A nanobody against an archaeal dephospho-CoA kinase

A methionine near the end of a helix marks this site on the GTP-dependent dephospho-CoA kinase from Thermoprotei, offering a nanobody both a nonpolar side chain and a backbone to bond with. All structures and binding effects here are computed, not measured.

Target: MREPVGILIEGEDFYEVARKVSSIIREDRSWCVGDLVVKTLIDIGFVPDVAIIDGKTLREKEIDIKPIEHIYRSYGEIFKIKNPSGHINLEIIDLIKKIVEIKRKTLILVDGEEDLLSLPVIAYAPDNEYVIYGLPGRGVIVIKINSFIREKVFKILEQMIPIAYDS

Starting nanobody: QVQLQESGGGLVQPGGSLRLSCAASGSTFGIIGMGWYRQVPGKERELVATIFSGGHTNFADSARGRFTISRGNAKNTVYLQMNNLKPEDTAVYYCWSLKLDVDLTETWGQGTQVTVSS

Computed backbone of the complex, before any changes:
Amino acid sequence: MREPVGILIEGEDFYEVARKVSSIIREDRSWCVGDLVVKTLIDIGFVPDVAIIDGKTLREKEIDIKPIEHIYRSYGEIFKIKNPSGHINLEIIDLIKKIVEIKRKTLILVDGEEDLLSLPVIAYAPDNEYVIYGLPGRGVIVIKINSFIREKVFKILEQMIPIAYDS
Amino acid sequence: QVQLQESGGGLVQPGGSLRLSCAASGSTFGIIGMGWYRQVPGKERELVATIFSGGHTNFADSARGRFTISRGNAKNTVYLQMNNLKPEDTAVYYCWSLKLDVDLTETWGQGTQVTVSS
Repeated sequence: MREPVGILIEGEDFYEVARKVSSIIREDRSWCVGDLVVKTLIDIGFVPDVAIIDGKTLREKEIDIKPIEHIYRSYGEIFKIKNPSGHINLEIIDLIKKIVEIKRKTLILVDGEEDLLSLPVIAYAPDNEYVIYGLPGRGVIVIKINSFIREKVFKILEQMIPIAYDS
Repeated sequence: QVQLQESGGGLVQPGGSLRLSCAASGSTFGIIGMGWYRQVPGKERELVATIFSGGHTNFADSARGRFTISRGNAKNTVYLQMNNLKPEDTAVYYCWSLKLDVDLTETWGQGTQVTVSS
């Protein structure tokens, strides 16, 4: 009855983990959340279709974000957005819906908390697209979006945020 | 696989203060959020306050301005400071955690009673 929600890919060699991630995704549309996982995928030559980063981890590691910005500016779209509270900003939901339609590689630069943004991505991105994010201290999670995980995420968002999503 | 242990509940007079603590143990990797919900008998469990890995917090309207939430040094402990308590704050308070793992696992504590007597 239960479908697998996702796959945890573990390893101390970040580049080997990233290669495994890219081989699972292949040509399907991918949403990658997190500074380090985005950087590592790009380093091995895999540019996520949508990347969501806040830059904090990269700055802490003294890694320049400008090469990442340059890559996405070359493909077309960079958006900057604030998500400063524990609330899911309706603006980010609207942006995700817009990105679903434009079908160009996109970078979202977040001022605030990006870790939570895998949740609205799972909720609003199409079935069969991939969400990739880091699990601190363990590895990288790869989720192929389906109705089961989407429904679970909606239930979680309801419990976290008293004000429901705009319909 | 995650265990949550609450402490700090009790009986307090209106206008008083309490500090709730919750410690997470077990497989705590990947916890991105912790917080507090409460339940009055016969009603649904409701949000009180949550705090997430980036330090962002949520508060129910009834708690805003009176309660604060914080994380401990190891980030596996969450605290709820409740000030200016009112009789309507009387409830069982449950610690909650969310792992952003493959199962999006939520974990609940066993609860601690808070009673604000007039």

Numbering is sequential along each chain, with no antibody scheme, and every mutation is in the binder. That methionine is the target's Met160, and the binder's CDR2 initially meets it through Phe52 and Asn58. CDR3 lies across the target's helical Leu119, Lys152 and Ile156 and reaches strands bearing Leu8, Tyr133 and Ile141. The starting nanobody is the first running best.

Design 1. Predicted binding after mutating Asp103 to Gln in CDR3 is on par with that of the running best. Asp103 hydrogen bonds to the target's Lys152 through its backbone, which may make the side chain dispensable, although the variant cannot be placed reliably.

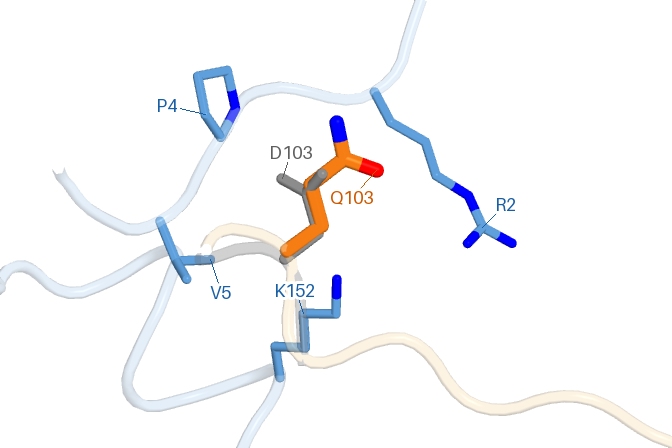
Asp103 to Gln near the target's Val5 and Lys152, with the old side chain gray, the new one orange and target residues blue. These views use one predicted model apiece and draw its polar contacts as dashes; the discussion ignores those that don't recur across predictions.

Design 2. The CDR3 variant Leu100 to Val gives a predicted loss of affinity. Leucine rests against the target's Leu119 and Tyr133. The new pose is uncertain, but valine may be too short to reach them.

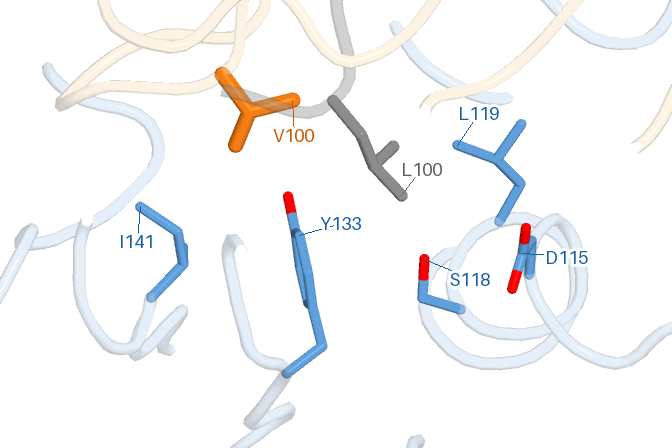
Leu100 to Val beside the target's Ser118, Leu119 and Tyr133.

Design 3. Relative to the running best, Ser53 to Asn in CDR2 with Val102 to Met in CDR3 leaves the modelled association about the same. Ser53 only grazes the target's Asp115, while Val102 nestles among its Gly6, Ile7, Leu8 and Ile141. Flexible methionine might adapt there, but the pose is unresolved and the two effects cannot be separated.

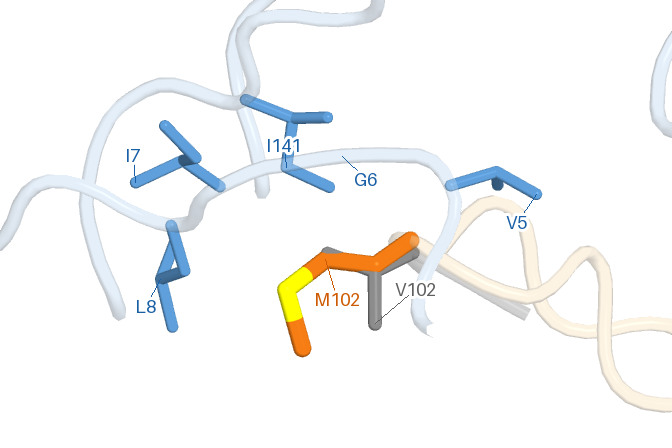
Val102 to Met among the target's Gly6, Ile7, Leu8 and Ile141.

Design 4. With Val102 to Ile, predicted binding is worse than that of the running best. No dependable pose emerges. Isoleucine enlarges a side chain already branched next to the backbone, and may crowd the target around Gly6 and Leu8 where methionine could bend away.

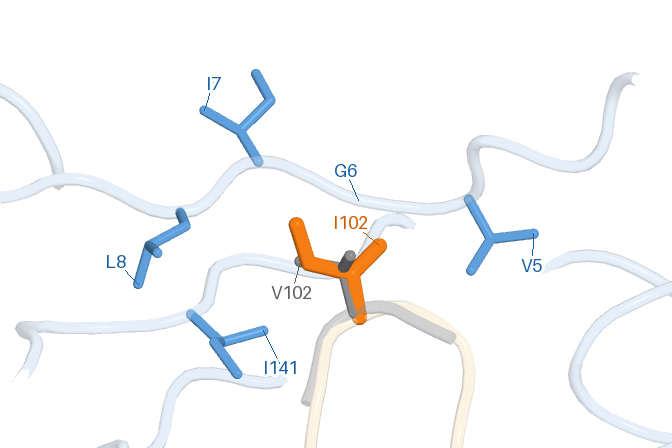
Val102 to Ile with the target's Gly6, Ile7, Leu8 and Ile141.

Design 5. Mutating Asp101 to Leu in CDR3 brings a computed drop in affinity. Asp101 bonds to the target's Tyr133 through its backbone, which leucine could also do. With the variant's placement uncertain, the contacts do not explain the loss.

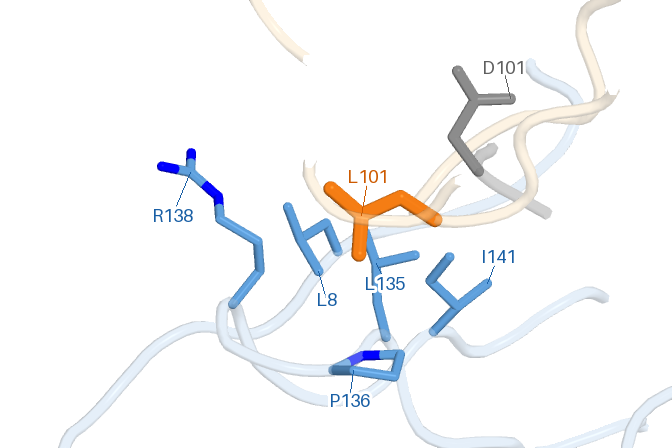
Asp101 to Leu, overlaid on the earlier pose, near the target's Leu135 and Arg138.

Design 6. Thr57 to Arg in CDR2 is not predicted to alter the association appreciably. Thr57 merely brushes the target's Gly86, so a long, charged replacement may simply face solvent, though its position is not established.

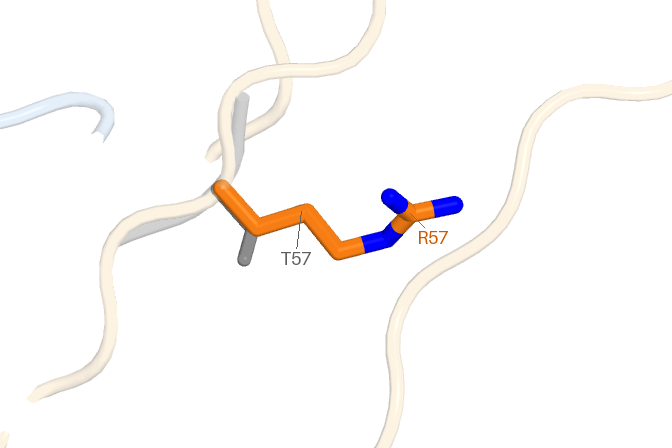
Thr57 to Arg, overlaid on the earlier pose, with no target residue close enough to draw.

Design 7. Expected binding after Leu98 to Glu in CDR3 falls below that of the running best. Leu98 leans on the target's Ile156. The variant has no trustworthy pose, but a carboxylate would probably pay to shed its water against this nonpolar surface.

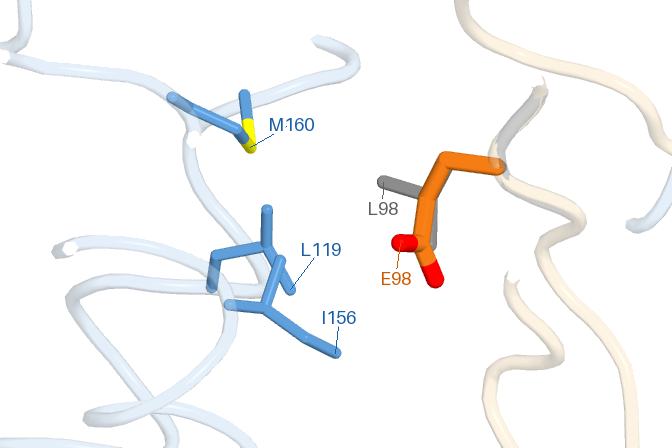
Leu98 to Glu, overlaid on the earlier pose, facing the target's Leu119, Ile156 and Met160.

Design 8. The CDR2 variant Gly54 to Met shows a predicted affinity loss. Gly54 sits just within reach of the target's Glu113. Methionine might crowd this acidic stretch or disturb a turn that needs glycine, and the model is too uncertain to say which.

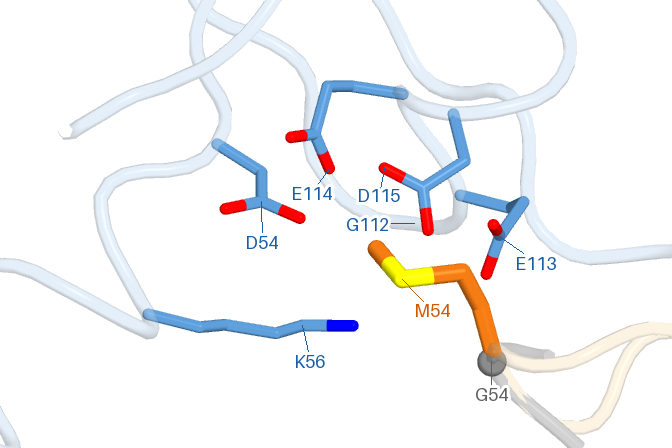
Gly54 to Met, overlaid on the earlier pose, near the target's Glu113, Glu114 and Asp115.

Design 9. Together, Asp101 to Met and Leu104 to Gly in CDR3 weaken the modelled association. Glycine removes a side chain that lies against the target's Leu119, Ile149, Lys152 and Ile156. That is a plausible cost, but the pose is unclear, and replacing Asp101 was already unfavorable in design 5.

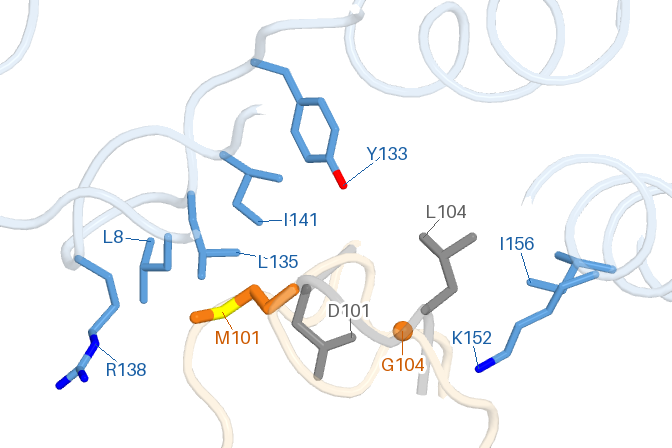
Leu104 to Gly and Asp101 to Met, overlaid on the earlier pose, with the target's Tyr133, Lys152 and Ile156.

Design 10. Predicted binding after Phe52 to Thr in CDR2 matches that of the running best. Phenylalanine covers the target's Leu116 and Met160, whereas threonine keeps only Leu116. The binder's Leu98 now reaches Met160, perhaps compensating for the missing ring.

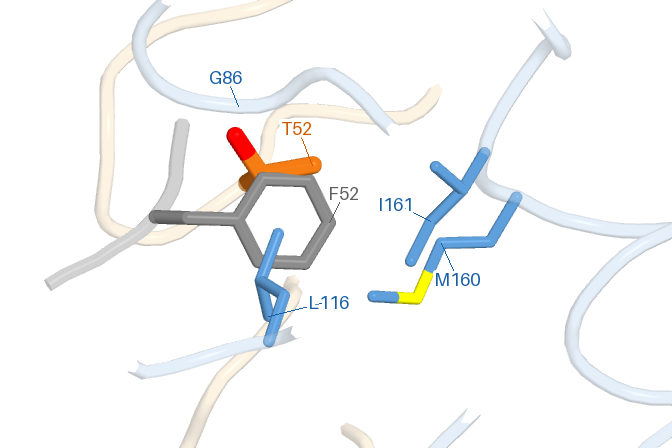
Phe52 to Thr beside the target's Leu116 and Met160.

Design 11. Gly30 to Leu in CDR1 yields predicted parity. Gly30 has only marginal contact with the target's Leu135. A leucine could in principle pack there, but no reliable pose shows it doing so.

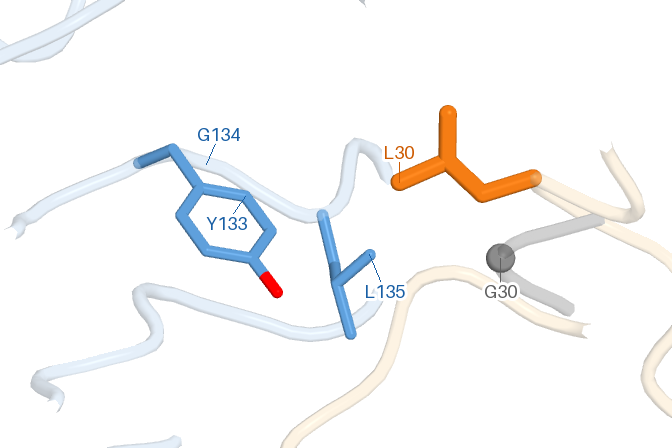
Gly30 to Leu near the target's Tyr133, Gly134 and Leu135.

Design 12. Relative to the running best, Leu98 to Phe strengthens the computed association. The ring keeps leucine's contact with the target's Ile156 and extends to Leu119, while the binder's Leu104 gives up Ile156. A larger nonpolar group seems to fill the space between these helices better, consistent with the loss seen for glutamate. This design becomes the running best.

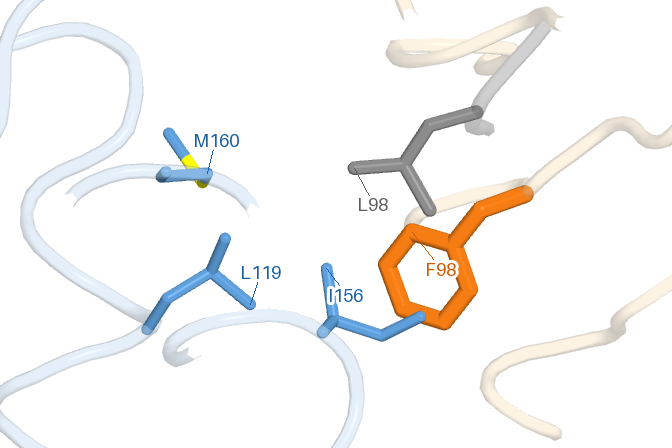
Leu98 to Phe among the target's Leu119, Ile156 and Met160.

Design 13. With Asp103 to Asn, predicted binding is level with that of the running best. The backbone bond to the target's Lys152 survives, again suggesting that the charge is unnecessary. The binder's Ser53 gains contact with the target's Leu116, and its His56 bonds to the target's Gln159 backbone, without evident benefit.

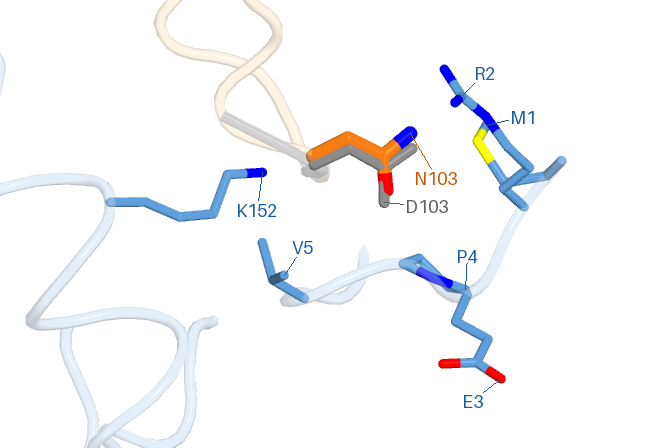
Asp103 to Asn near the target's Pro4, Val5 and Lys152.

Design 14. The variant Leu100 to Gln comes out at parity in predicted affinity. Glutamine stays against the target's Tyr133 and trades packing on Leu119 for a hydrogen bond to Ser118. Given the loss with valine, reach may matter more here than a purely nonpolar side chain. Leucine stays.

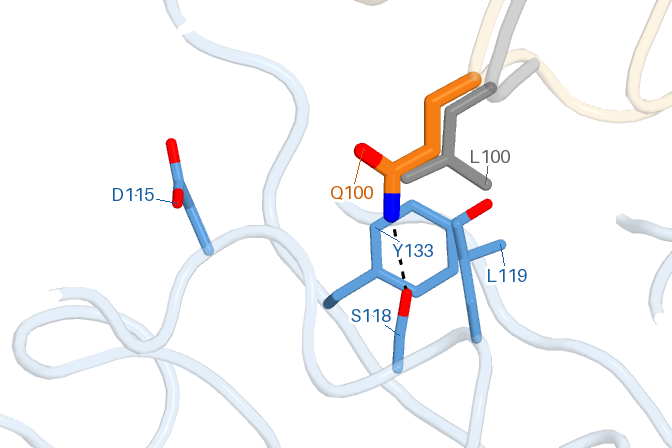
Leu100 to Gln with the target's Ser118, Leu119 and Tyr133.

Design 15. Leu104 to Val is predicted to weaken the association. In the running best, Leu104 holds the target's Lys152 through a backbone hydrogen bond. Valine's branching might distort that geometry, but this is conjecture without a firm pose.

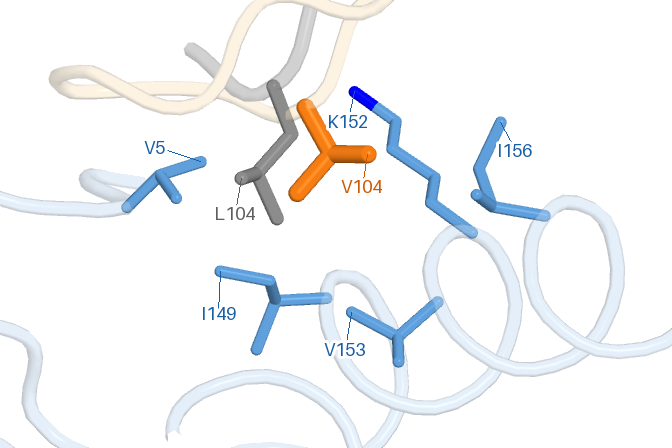
Leu104 to Val near the target's Ile149, Lys152 and Ile156.

Design 16. Predicted binding after Phe52 to Thr with His56 to Gly, both in CDR2, is far better than that of the running best. Previously, Phe52 lay on the target's Gln159 and Met160, and His56 on its Gly86. Now Thr52 sits against Gly86 and hydrogen bonds to its backbone, while Gly56 skims the target's Gly86, His87 and Pro162. The binder's Ile32 and Thr50 close onto Met160, with Thr50 also bonding to its backbone.

Removing bulk appears to let the loop settle closer. Thr52 alone was neutral in design 10, before Phe98 was present, and Gly56 is untested alone, so the gain belongs to the pair. Both carry forward in the new running best.

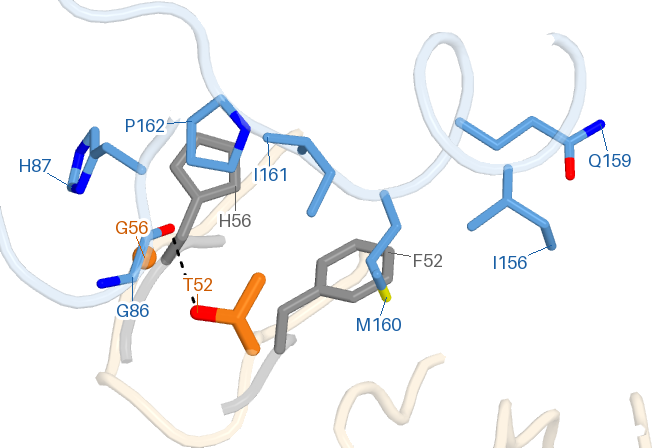
Phe52 to Thr and His56 to Gly around the target's Gly86, His87, Met160 and Pro162.

Design 17. Combining Phe98 to Ser with Val102 to Phe gives a predicted affinity loss. Phe98 spans the target's Leu119, Ile156 and Met160, whereas serine scarcely reaches Ile156, and the binder's Glu106 loses that residue too. Phe102 gives up valine's backbone-to-backbone bond with the target's Gly6 and its packing on Leu8 and Ile141, lying instead on Pro4 and Gly6. Either mutation could be responsible.

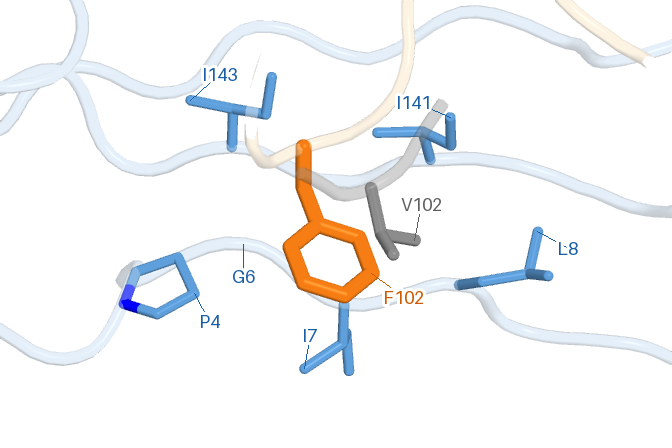
Val102 to Phe near the target's Pro4, Gly6, Leu8 and Ile141.

Design 18. Relative to the running best, Val102 to Ala strengthens the predicted association. Alanine preserves the backbone-to-backbone bond with the target's Gly6 and packs on Gly6 and Ile7, releasing Leu8 and Ile141. A small side chain may let the two backbones meet more comfortably, in keeping with the loss for isoleucine. The mutation is kept.

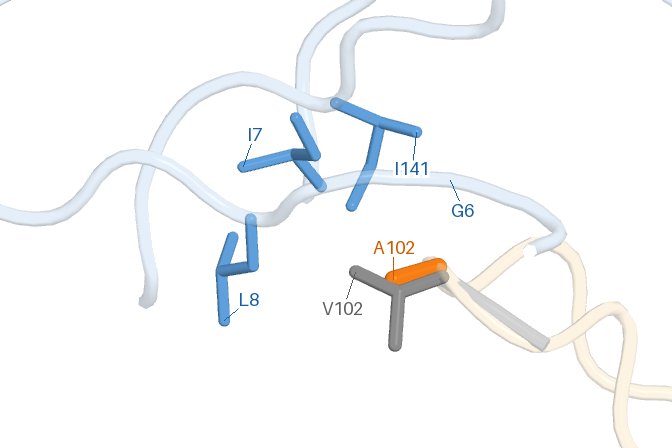
Val102 to Ala beside the target's Gly6, Ile7 and Leu8.

Design 18 is the best overall, carrying Phe52 to Thr, His56 to Gly, Leu98 to Phe and Val102 to Ala. Its predicted binding is far better than that of the starting nanobody, and its modelled interface is moderately confident.

Final nanobody: QVQLQESGGGLVQPGGSLRLSCAASGSTFGIIGMGWYRQVPGKERELVATITSGGGTNFADSARGRFTISRGNAKNTVYLQMNNLKPEDTAVYYCWSFKLDADLTETWGQGTQVTVSS

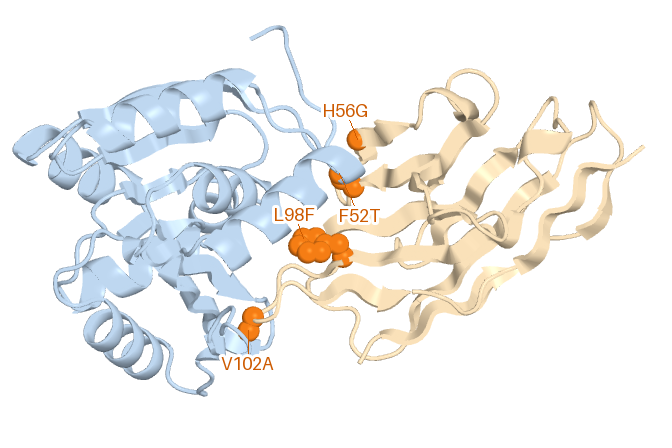
The whole final complex, with the target pale blue, the binder pale orange and side chains that differ from the start as orange spheres.

The predictions favor a binder that covers the target's Leu119, Ile156 and Met160 with nonpolar side chains. An aromatic ring at binder position 98 does this, with Ile32, Thr50 and Trp96 also surrounding Met160. Position 100 needs enough length to reach the target's Tyr133, supplied by leucine or glutamine.

Around this core, the models favor close backbone contacts. In CDR2, Thr52 paired with Gly56 suits the target's Gly86 loop, and Gly54 bonds to its Ser85. The binder's Tyr37, Thr50 and Asn58 bond to the target's Gln159. In CDR3, small Ala102 pairs with the target's Gly6, while the backbones of positions 103 and 104 hold its Lys152. Positions 30, 57 and 103 tolerate the replacements tried.

The predictions argue against an acid at binder position 98, valine at 100 or 104, leucine at 101, methionine at 54, and added rigid or branched bulk at 102.